# Designing a nanobody against an HTH marR-type domain-containing protein

The target is an HTH marR-type domain-containing protein: MDGNQSEKVATLCRVRDLYRAIGEFADRFAARFGLTLDEGMLLCTLDRRGGQTSGELAAALGLLPSKTSKVIAAVEGRGLVARCVGQSDHRCMHFHLTQAGREALAAVKEADIGLPPALAAAVGLPGA

The starting nanobody, numbered sequentially along its chain, is: QVQLVESGGGLVQAGGSLRLSCAASGSVSNVLSMGWYRQAPGKQRELVAAIIGEGIIIYADSVKGRFTISRDNAKNTVYLQMNSLKPGDTAVYYCNLTLSRGGDSVAYWGQGTQVTVSS

Structure prediction before any mutation:
């Protein structure tokens, strides 16, 4: 019975197709919004949760601390995120969306970005 | 590699105008943003203006209404029109290009061009 090996190969091909589809979506997202997927998710997290520390953002995004710091620096440097909004203590470690960050996220929420077919099918699956 | 060439800086009297330009060359693909930053002596580099993605334009509060950022995507060139210049605008102005590489942001910086506004 070669069905189990054939099914295993089909599954691996499907995984590779999803990986490529995610890359295509990330490229479309970056071109349209000027954000990486991690940057977009960081903005979304701040919108949903309010002010967050670097450690809380790392946990929320599932990223290593070093990667999280790079993502924060990138969006902070572009004026989308700022530290300690409404406080004068520059040692404050909480990050918040700026008005520009909220506008960037609103543009993402309002856009109708097409998903590659393989990714569209995968996103439609029941959560679990 | 990516190279950024800035031009258009110089000395100008208060109330005057300058136009900065920055051309990007080399492996320019997957552009996230192009923008201008400045650094006065003894101060941190600060955002002046940026174009993010297809249409989000950001200005520092101190330059709104006086500065206009624009770009020519075909030439990978960003411009900063600076009007009604004040002595407080005196700084080295740096061009920034941020690209997406493997899902990460990678920033490239120009060498800087001096803008000096005399009273």
């Amino acid at each position: 019975m070669d069905g189990n090996q054939s099914e295993k190969v089909a599954t691996l091909c499907r995984v590779r197709d999803l990986y490529r589809a995610i890359g295509e979506f990330a490229d479309r997202f970056a071109a349209r919004f000027g954000l990486t997927l991690d940057e977009g998710m960081l903005l979304c997290t701040l919108d949903r949760r309010g002010g967050q520390t670097s450690g809380e953002l790392a946990a929320a995004l599932g990223l290593l601390p070093s990667k999280t710091s790079k993502v924060i620096a990138a969006v902070e440097g572009r004026g989308l995120v700022a530290r300690c909004v409404g406080q004068s203590d520059h040692r404050c470690m909480h990050f918040h969306l700026t008005q520009a960050g909220r506008e960037a996220l609103a543009a993402v929420k309002e856009a109708d970005i097409g998903l590659p077919p393989a990714l569209a099918a995968a996103v439609g699956l029941p959560g679990a | 590699q990516v190279q950024l060439v800035e031009s258009g800086g110089g000395l100008v009297q208060a109330g005057g105008s300058l136009r900065l330009s920055c051309a990007a060359s080399g492996s320019v693909s997957n552009v996230l943003s192009m923008g201008w930053y400045r650094q006065a002596p003894g101060k941190q580099r600060e955002l002046v203006a940026a174009i993010i993605g297809e249409g989000i334009i950001i200005y520092a509060d101190s330059v709104k209404g006086r500065f206009t950022i624009s770009r020519d995507n075909a030439k990978n060139t960003v411009y900063l029109q600076m009007n009604s210049l004040k002595p407080g605008d005196t700084a080295v102005y740096y061009c920034n290009l941020t690209l997406s590489r493997g899902g990460d942001s990678v920033a490239y910086w120009g060498q800087g061009t001096q803008v000096t506004v005399s009273s």

Every structure and every change in binding described here comes from prediction, not from measurement.

## CDR1 and the target surface around A30

The first variant, V31→N, is predicted to be neutral relative to the starting design, which is the reference until a variant improves on it. Binder V31 only grazes target A30, whereas the asparagine rests against target A31. The pose shifts: binder Y37 and E54 gain hydrogen bonds to the backbones of target R78 and A31, respectively, while binder L32 loses its packing against target A30, G34 and L35. Gains and losses appear to cancel, and the mutation is not kept.

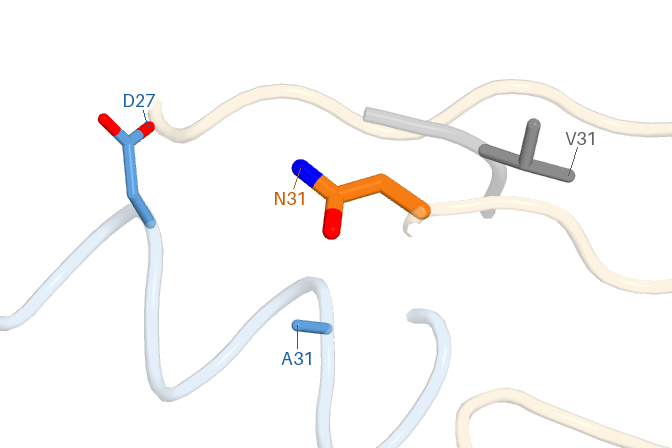
V31→N beside target D27 and A31, with the old side chain in gray, the new one in orange and target residues in blue. In every panel, a dashed line is a polar contact in that particular model; the text follows the consensus of the predictions, so the two can differ.

L32→T is predicted to be harmful. Threonine still meets target A30 and G34 but, unlike leucine, does not reach L35, and binder E54 loses its salt bridge with target R32. A shorter, more polar side chain probably covers this nonpolar patch less well.

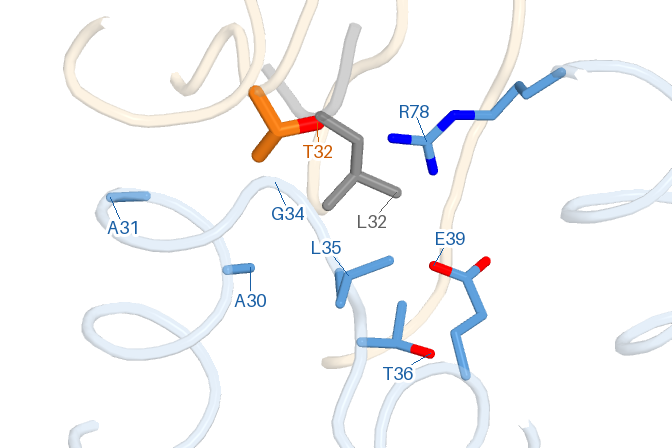
L32→T with target residues including A30, G34 and L35.

Pairing L32→T with I56→L gives a variant predicted to be harmless, though no better than the reference. The same contacts with target L35 and R32 disappear, and binder I52 loses touch with target L80. At binder position 56, leucine lies against target A104 just as isoleucine does. Comparison with the previous variant suggests that I56→L offsets the threonine, but the contacts do not show how. Neither mutation is kept.

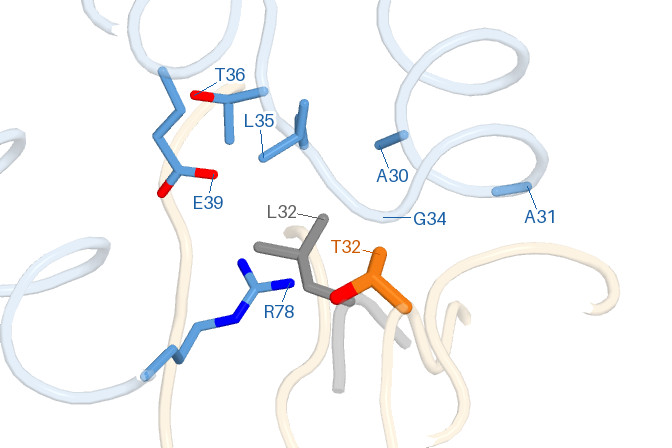
L32→T in the double variant, near target A30, G34 and L35.

Together, V28→I and N30→R are predicted to be helpful. Binder position 28 has no stable target contact with either side chain. At position 30, asparagine scarcely reaches target D27, while the long, positively charged arginine forms a salt bridge with it and lies along target A30 and A31. Binder Y37 moves its hydrogen bond from the backbone of target G77 to that of R78, and binder E54 gains a backbone bond to target A31, although packing against target L35 and L80 is lost. The salt bridge is a plausible contributor, but this variant cannot separate the two mutations. Both enter the new reference.

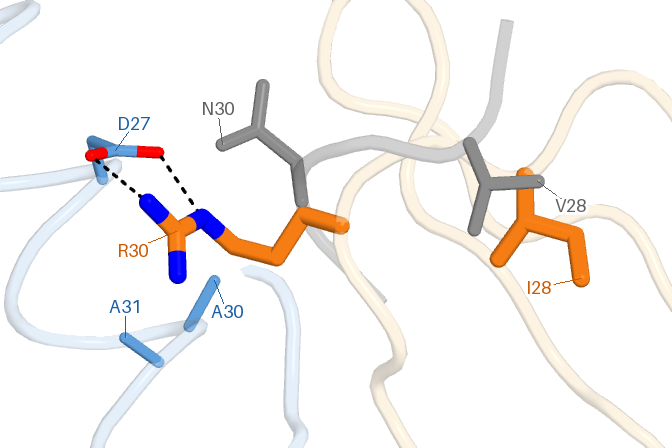
N30→R and V28→I with target D27, A30 and A31.

## CDR2 and target R32

The combination of E54→I and Y59→H is predicted to be harmful. Isoleucine preserves the glutamate's main-chain hydrogen bonds to target A31 and R32 and its packing against R32, but gives up packing against A31. It also removes a negative charge beside the target arginine, which may be unfavorable. Binder position 59 makes no lasting target contact before or after, though an indirect effect cannot be excluded. The reference stands.

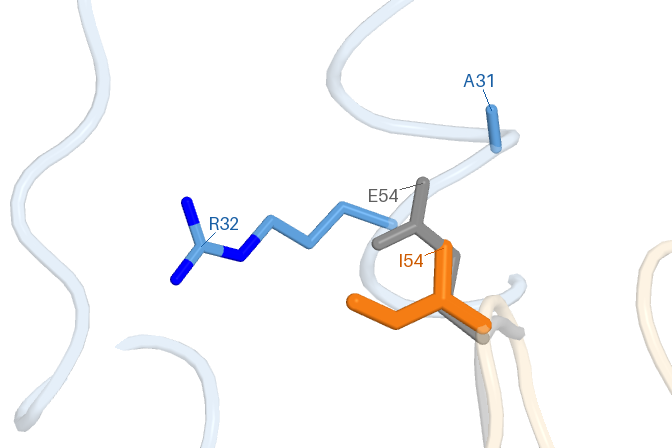
E54→I beside target A31 and R32.

## CDR3 and target D27, T36 and K67

D104→E is predicted to be neutral. The aspartate forms salt bridges with target K67 and K70, and the longer glutamate pairs with K67 alone. Keeping a negative charge near K67 may be sufficient here, and the reference retains D104.

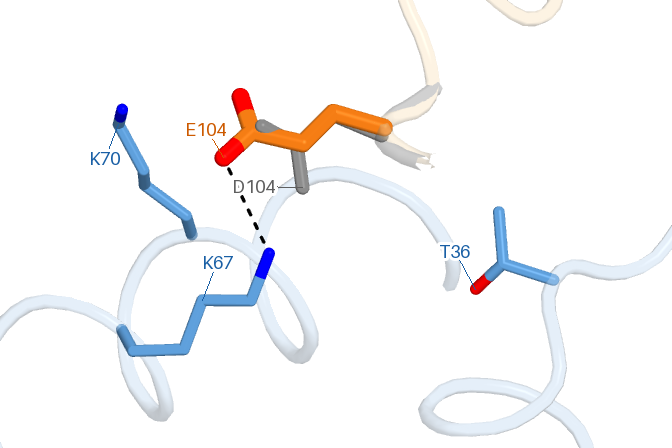
D104→E with target T36, K67 and K70.

The next mutation, S100→Y, is predicted to be helpful. Serine has no consistent contact with the target, whereas tyrosine hydrogen-bonds to target D27 and presses against D27, A30 and T36. Its ring offers a broad packing surface and its hydroxyl can donate to a carboxylate, a combination that appears to suit this partly polar site. As the only mutation in the variant, it can be credited with the gain, and it joins the reference.

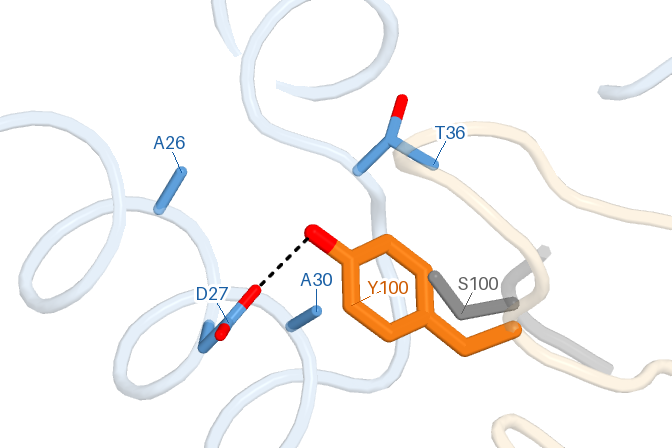
S100→Y with target A26, D27, A30 and T36.

For G103→E, the predicted effect is neutral. Glycine only brushes target T36, and glutamate makes similarly marginal contact with target T36 and K67. The added charge forms no salt bridge, which may be why it brings no benefit. The reference keeps G103.

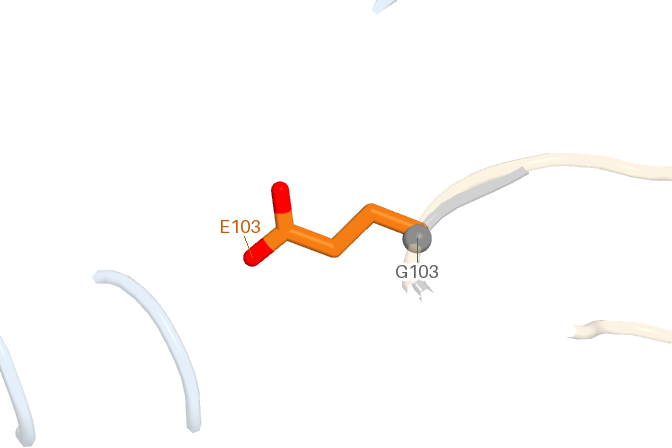
G103→E, with no target residue near enough to be drawn.

Y100→W is predicted to be harmful. Tryptophan keeps a hydrogen bond to target D27 and contact with target A30 and T36, but no longer packs against D27. A new hydrogen bond from binder S33 to target R78 does not make up the difference. The larger indole probably fits less closely against the aspartate, so tyrosine stays.

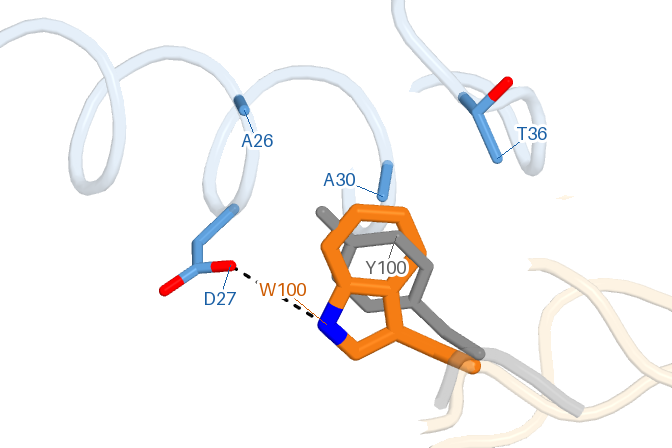
Y100→W with target A26, D27, A30 and T36.

## The three loops along target D27 to T36 and K67

A variant carrying L32→P and I52→W is predicted to be harmful. Proline loses the leucine's hold on target A30 and G34, while tryptophan settles against target L80 and A104, where isoleucine makes only glancing contacts. Binder Y100 trades its hydrogen bond to target D27 for bonds to target R78 and the G34 backbone. Binder E54 also loses its backbone bond to target R32, and binder I58 leaves target A104. Either the proline's restricted backbone or the tryptophan's bulk could drive this rearrangement, and neither is carried forward.

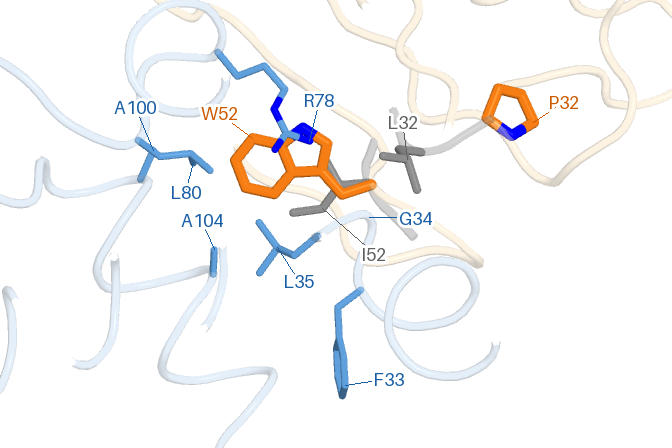
I52→W and L32→P with target residues including G34, R78, L80 and A104.

R30→T is predicted to be harmless, with no gain. In the model of the current reference, binder R30 only skims target D27 and A31, and threonine sits against A31. The arginine's salt bridge is thus not present in every model and seems dispensable in this setting, which cautions against crediting it with the earlier improvement. The reference keeps R30.

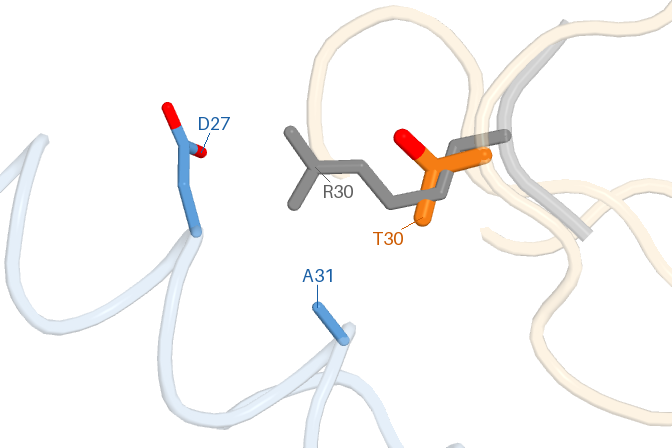
R30→T beside target D27 and A31.

Combining E54→R with Y100→S is predicted to be harmful. Arginine preserves the backbone bond and packing with target R32 but puts two positive charges close together. Serine surrenders the tyrosine's contacts with target D27, A30 and T36, and binder I58 loses its packing against target A104. Undoing a helpful mutation probably accounts for some of the loss, and charge repulsion may add to it. The variant is set aside.

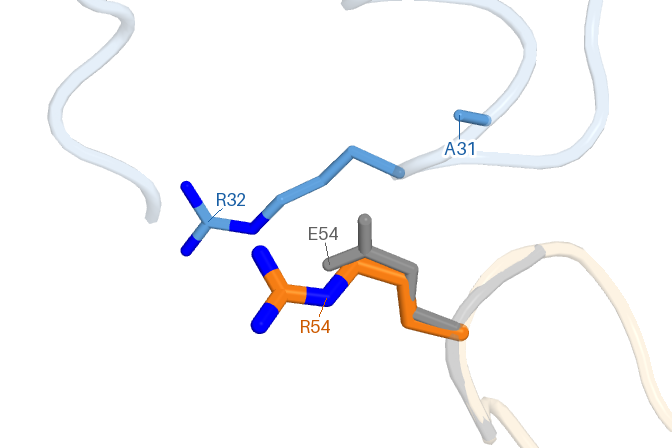
E54→R beside target A31 and R32.

D104→E, now made in the reference containing Y100, is again predicted to be neutral. Either acid forms a salt bridge with target K67, whose flexible side chain presumably accommodates the difference in length. Aspartate remains.

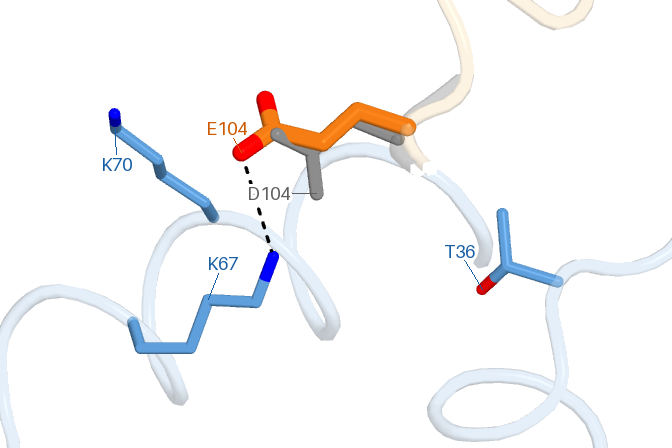
D104→E near target T36, K67 and K70.

S33→R together with Y100→Q is predicted to be severely harmful. In the reference, binder S33 lightly touches target R78, and binder Y100 engages target D27, A30 and T36. The variant cannot be placed reliably on the target, so its contacts offer no explanation. Arginine might crowd and repel target R78 while glutamine lacks the ring's packing surface, but both ideas are conjecture. Neither mutation is kept.

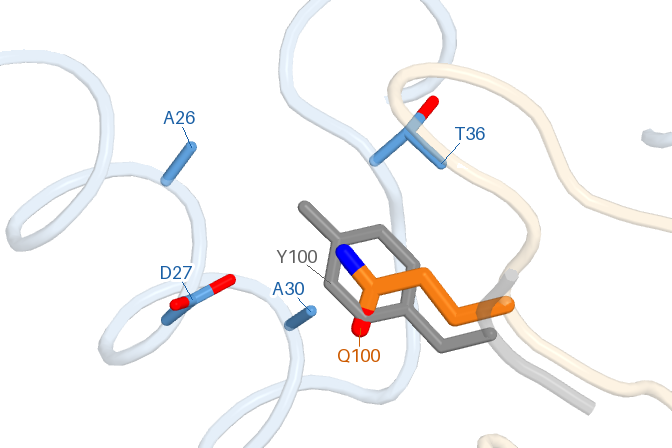
Y100→Q with target A26, D27, A30 and T36.

## CDR1 and CDR2 around target G34 and L35

The mutation L32→G is predicted to be harmful. Leucine covers target A30 and G34, whereas glycine, with no side chain, hardly reaches G34. Binder Y100 also loses its hydrogen bond and packing with target D27. This suggests that the leucine, which is retained, both contacts the target and helps to seat CDR3.

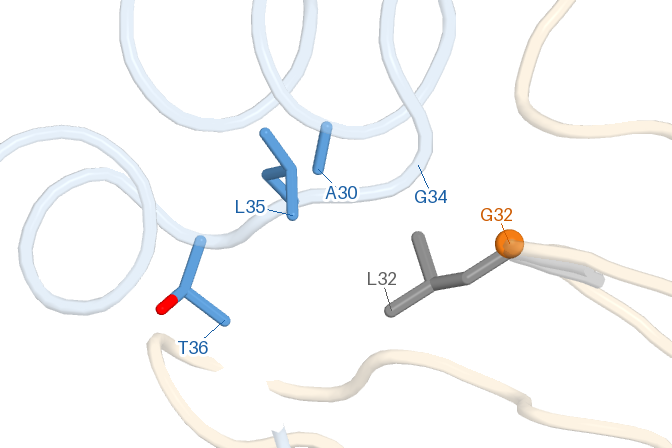
L32→G with target A30, G34, L35 and T36.

On its own, I52→F is predicted to be helpful. Isoleucine sits loosely near target F33, G34, R78 and A104. Phenylalanine packs against target G34, L35, R78 and L80, and binder S33 gains a hydrogen bond to target R78. The flat ring appears to fill a largely nonpolar space that isoleucine leaves partly empty. This variant becomes the reference.

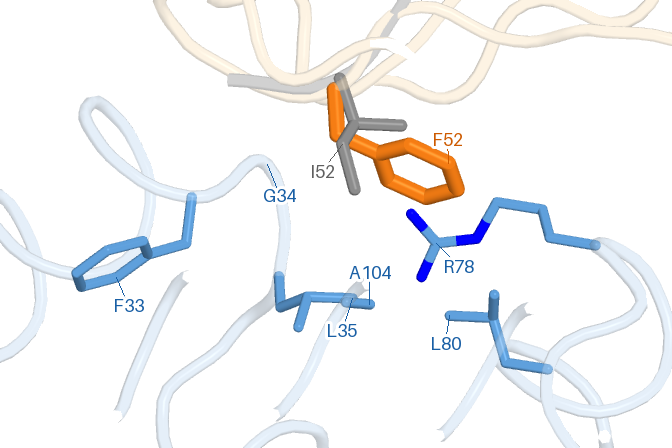
I52→F among target F33, G34, L35, R78, L80 and A104.

With R30→G and F52→R, the predicted effect is harmful. Glycine removes the salt bridge that binder R30 makes with target D27 in this reference. Arginine at position 52 contacts target A104 in place of G34, L35, R78 and L80, and the bond from binder S33 to target R78 disappears. Because position 30 tolerates threonine, losing the ring is a plausible cause, although the glycine may also contribute. The reference is unchanged.

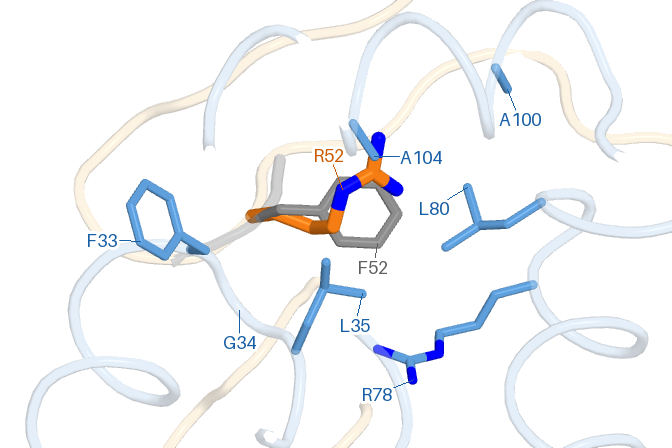
F52→R among target F33, G34, L35, R78, L80 and A104.

## CDR3 and the target helix bearing D27

Y100→R with A107→S is predicted to be harmless but brings no improvement. Arginine replaces the tyrosine's hydrogen bond to target D27 with a salt bridge and still lies against target D27 and A30, though not T36. The backbone of binder G103 gains a hydrogen bond to target K67, while binder position 107 has no persistent contact in either form. Arginine seems to do much the same job as tyrosine through different chemistry. Neither mutation is adopted.

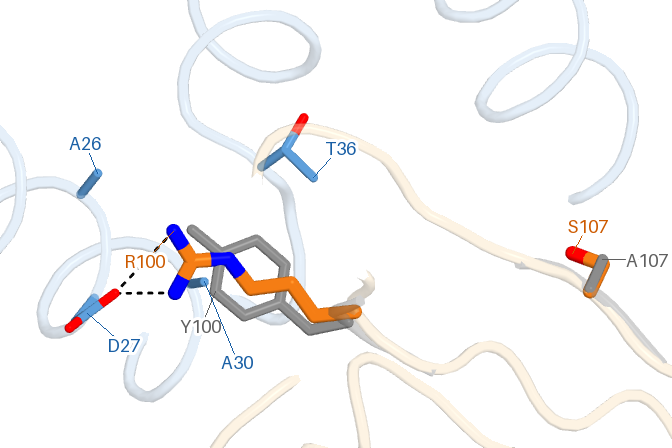
Y100→R and A107→S with target A26, D27, A30 and T36.

## The interface as a whole

The best design carries V28→I, N30→R, I52→F and S100→Y. It is predicted to be a large improvement on the starting nanobody, and its interface is modelled with confidence.

Its sequence is: QVQLVESGGGLVQAGGSLRLSCAASGSISRVLSMGWYRQAPGKQRELVAAIFGEGIIIYADSVKGRFTISRDNAKNTVYLQMNSLKPGDTAVYYCNLTLYRGGDSVAYWGQGTQVTVSS

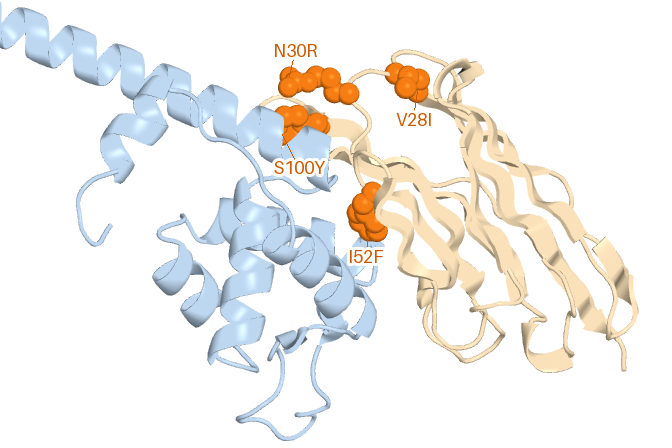
The final complex, with the target in pale blue, the binder in pale orange and the side chains that differ from the start as orange spheres.

The predictions favor a binder that covers the nonpolar surface around target A30, G34, L35 and L80, using leucine at position 32 and phenylalanine at position 52. At binder position 100, they favor a side chain that both packs against target D27 and bonds to it. Tyrosine does this and arginine appears to be an alternative, whereas serine and tryptophan fare worse.

Around this center, the modelled interface has binder S33, Y37 and T98 meeting target R78, and binder I56 and I58 resting on the target helix spanning A100 to A107. Binder E54 makes backbone bonds to target A31 and R32, binder S105 bonds to target E39, and binder K64 pairs with target E103. Either acid serves at binder position 104, opposite target K67, and position 30 accepts threonine as well as arginine.

The predictions argue against shortening binder L32. Less certainly, since these mutations occur only in pairs, they disfavor proline at position 32, tryptophan or arginine at 52, isoleucine at 54, glutamine at 100, and arginine at 33 or 54, where it would face an arginine of the target.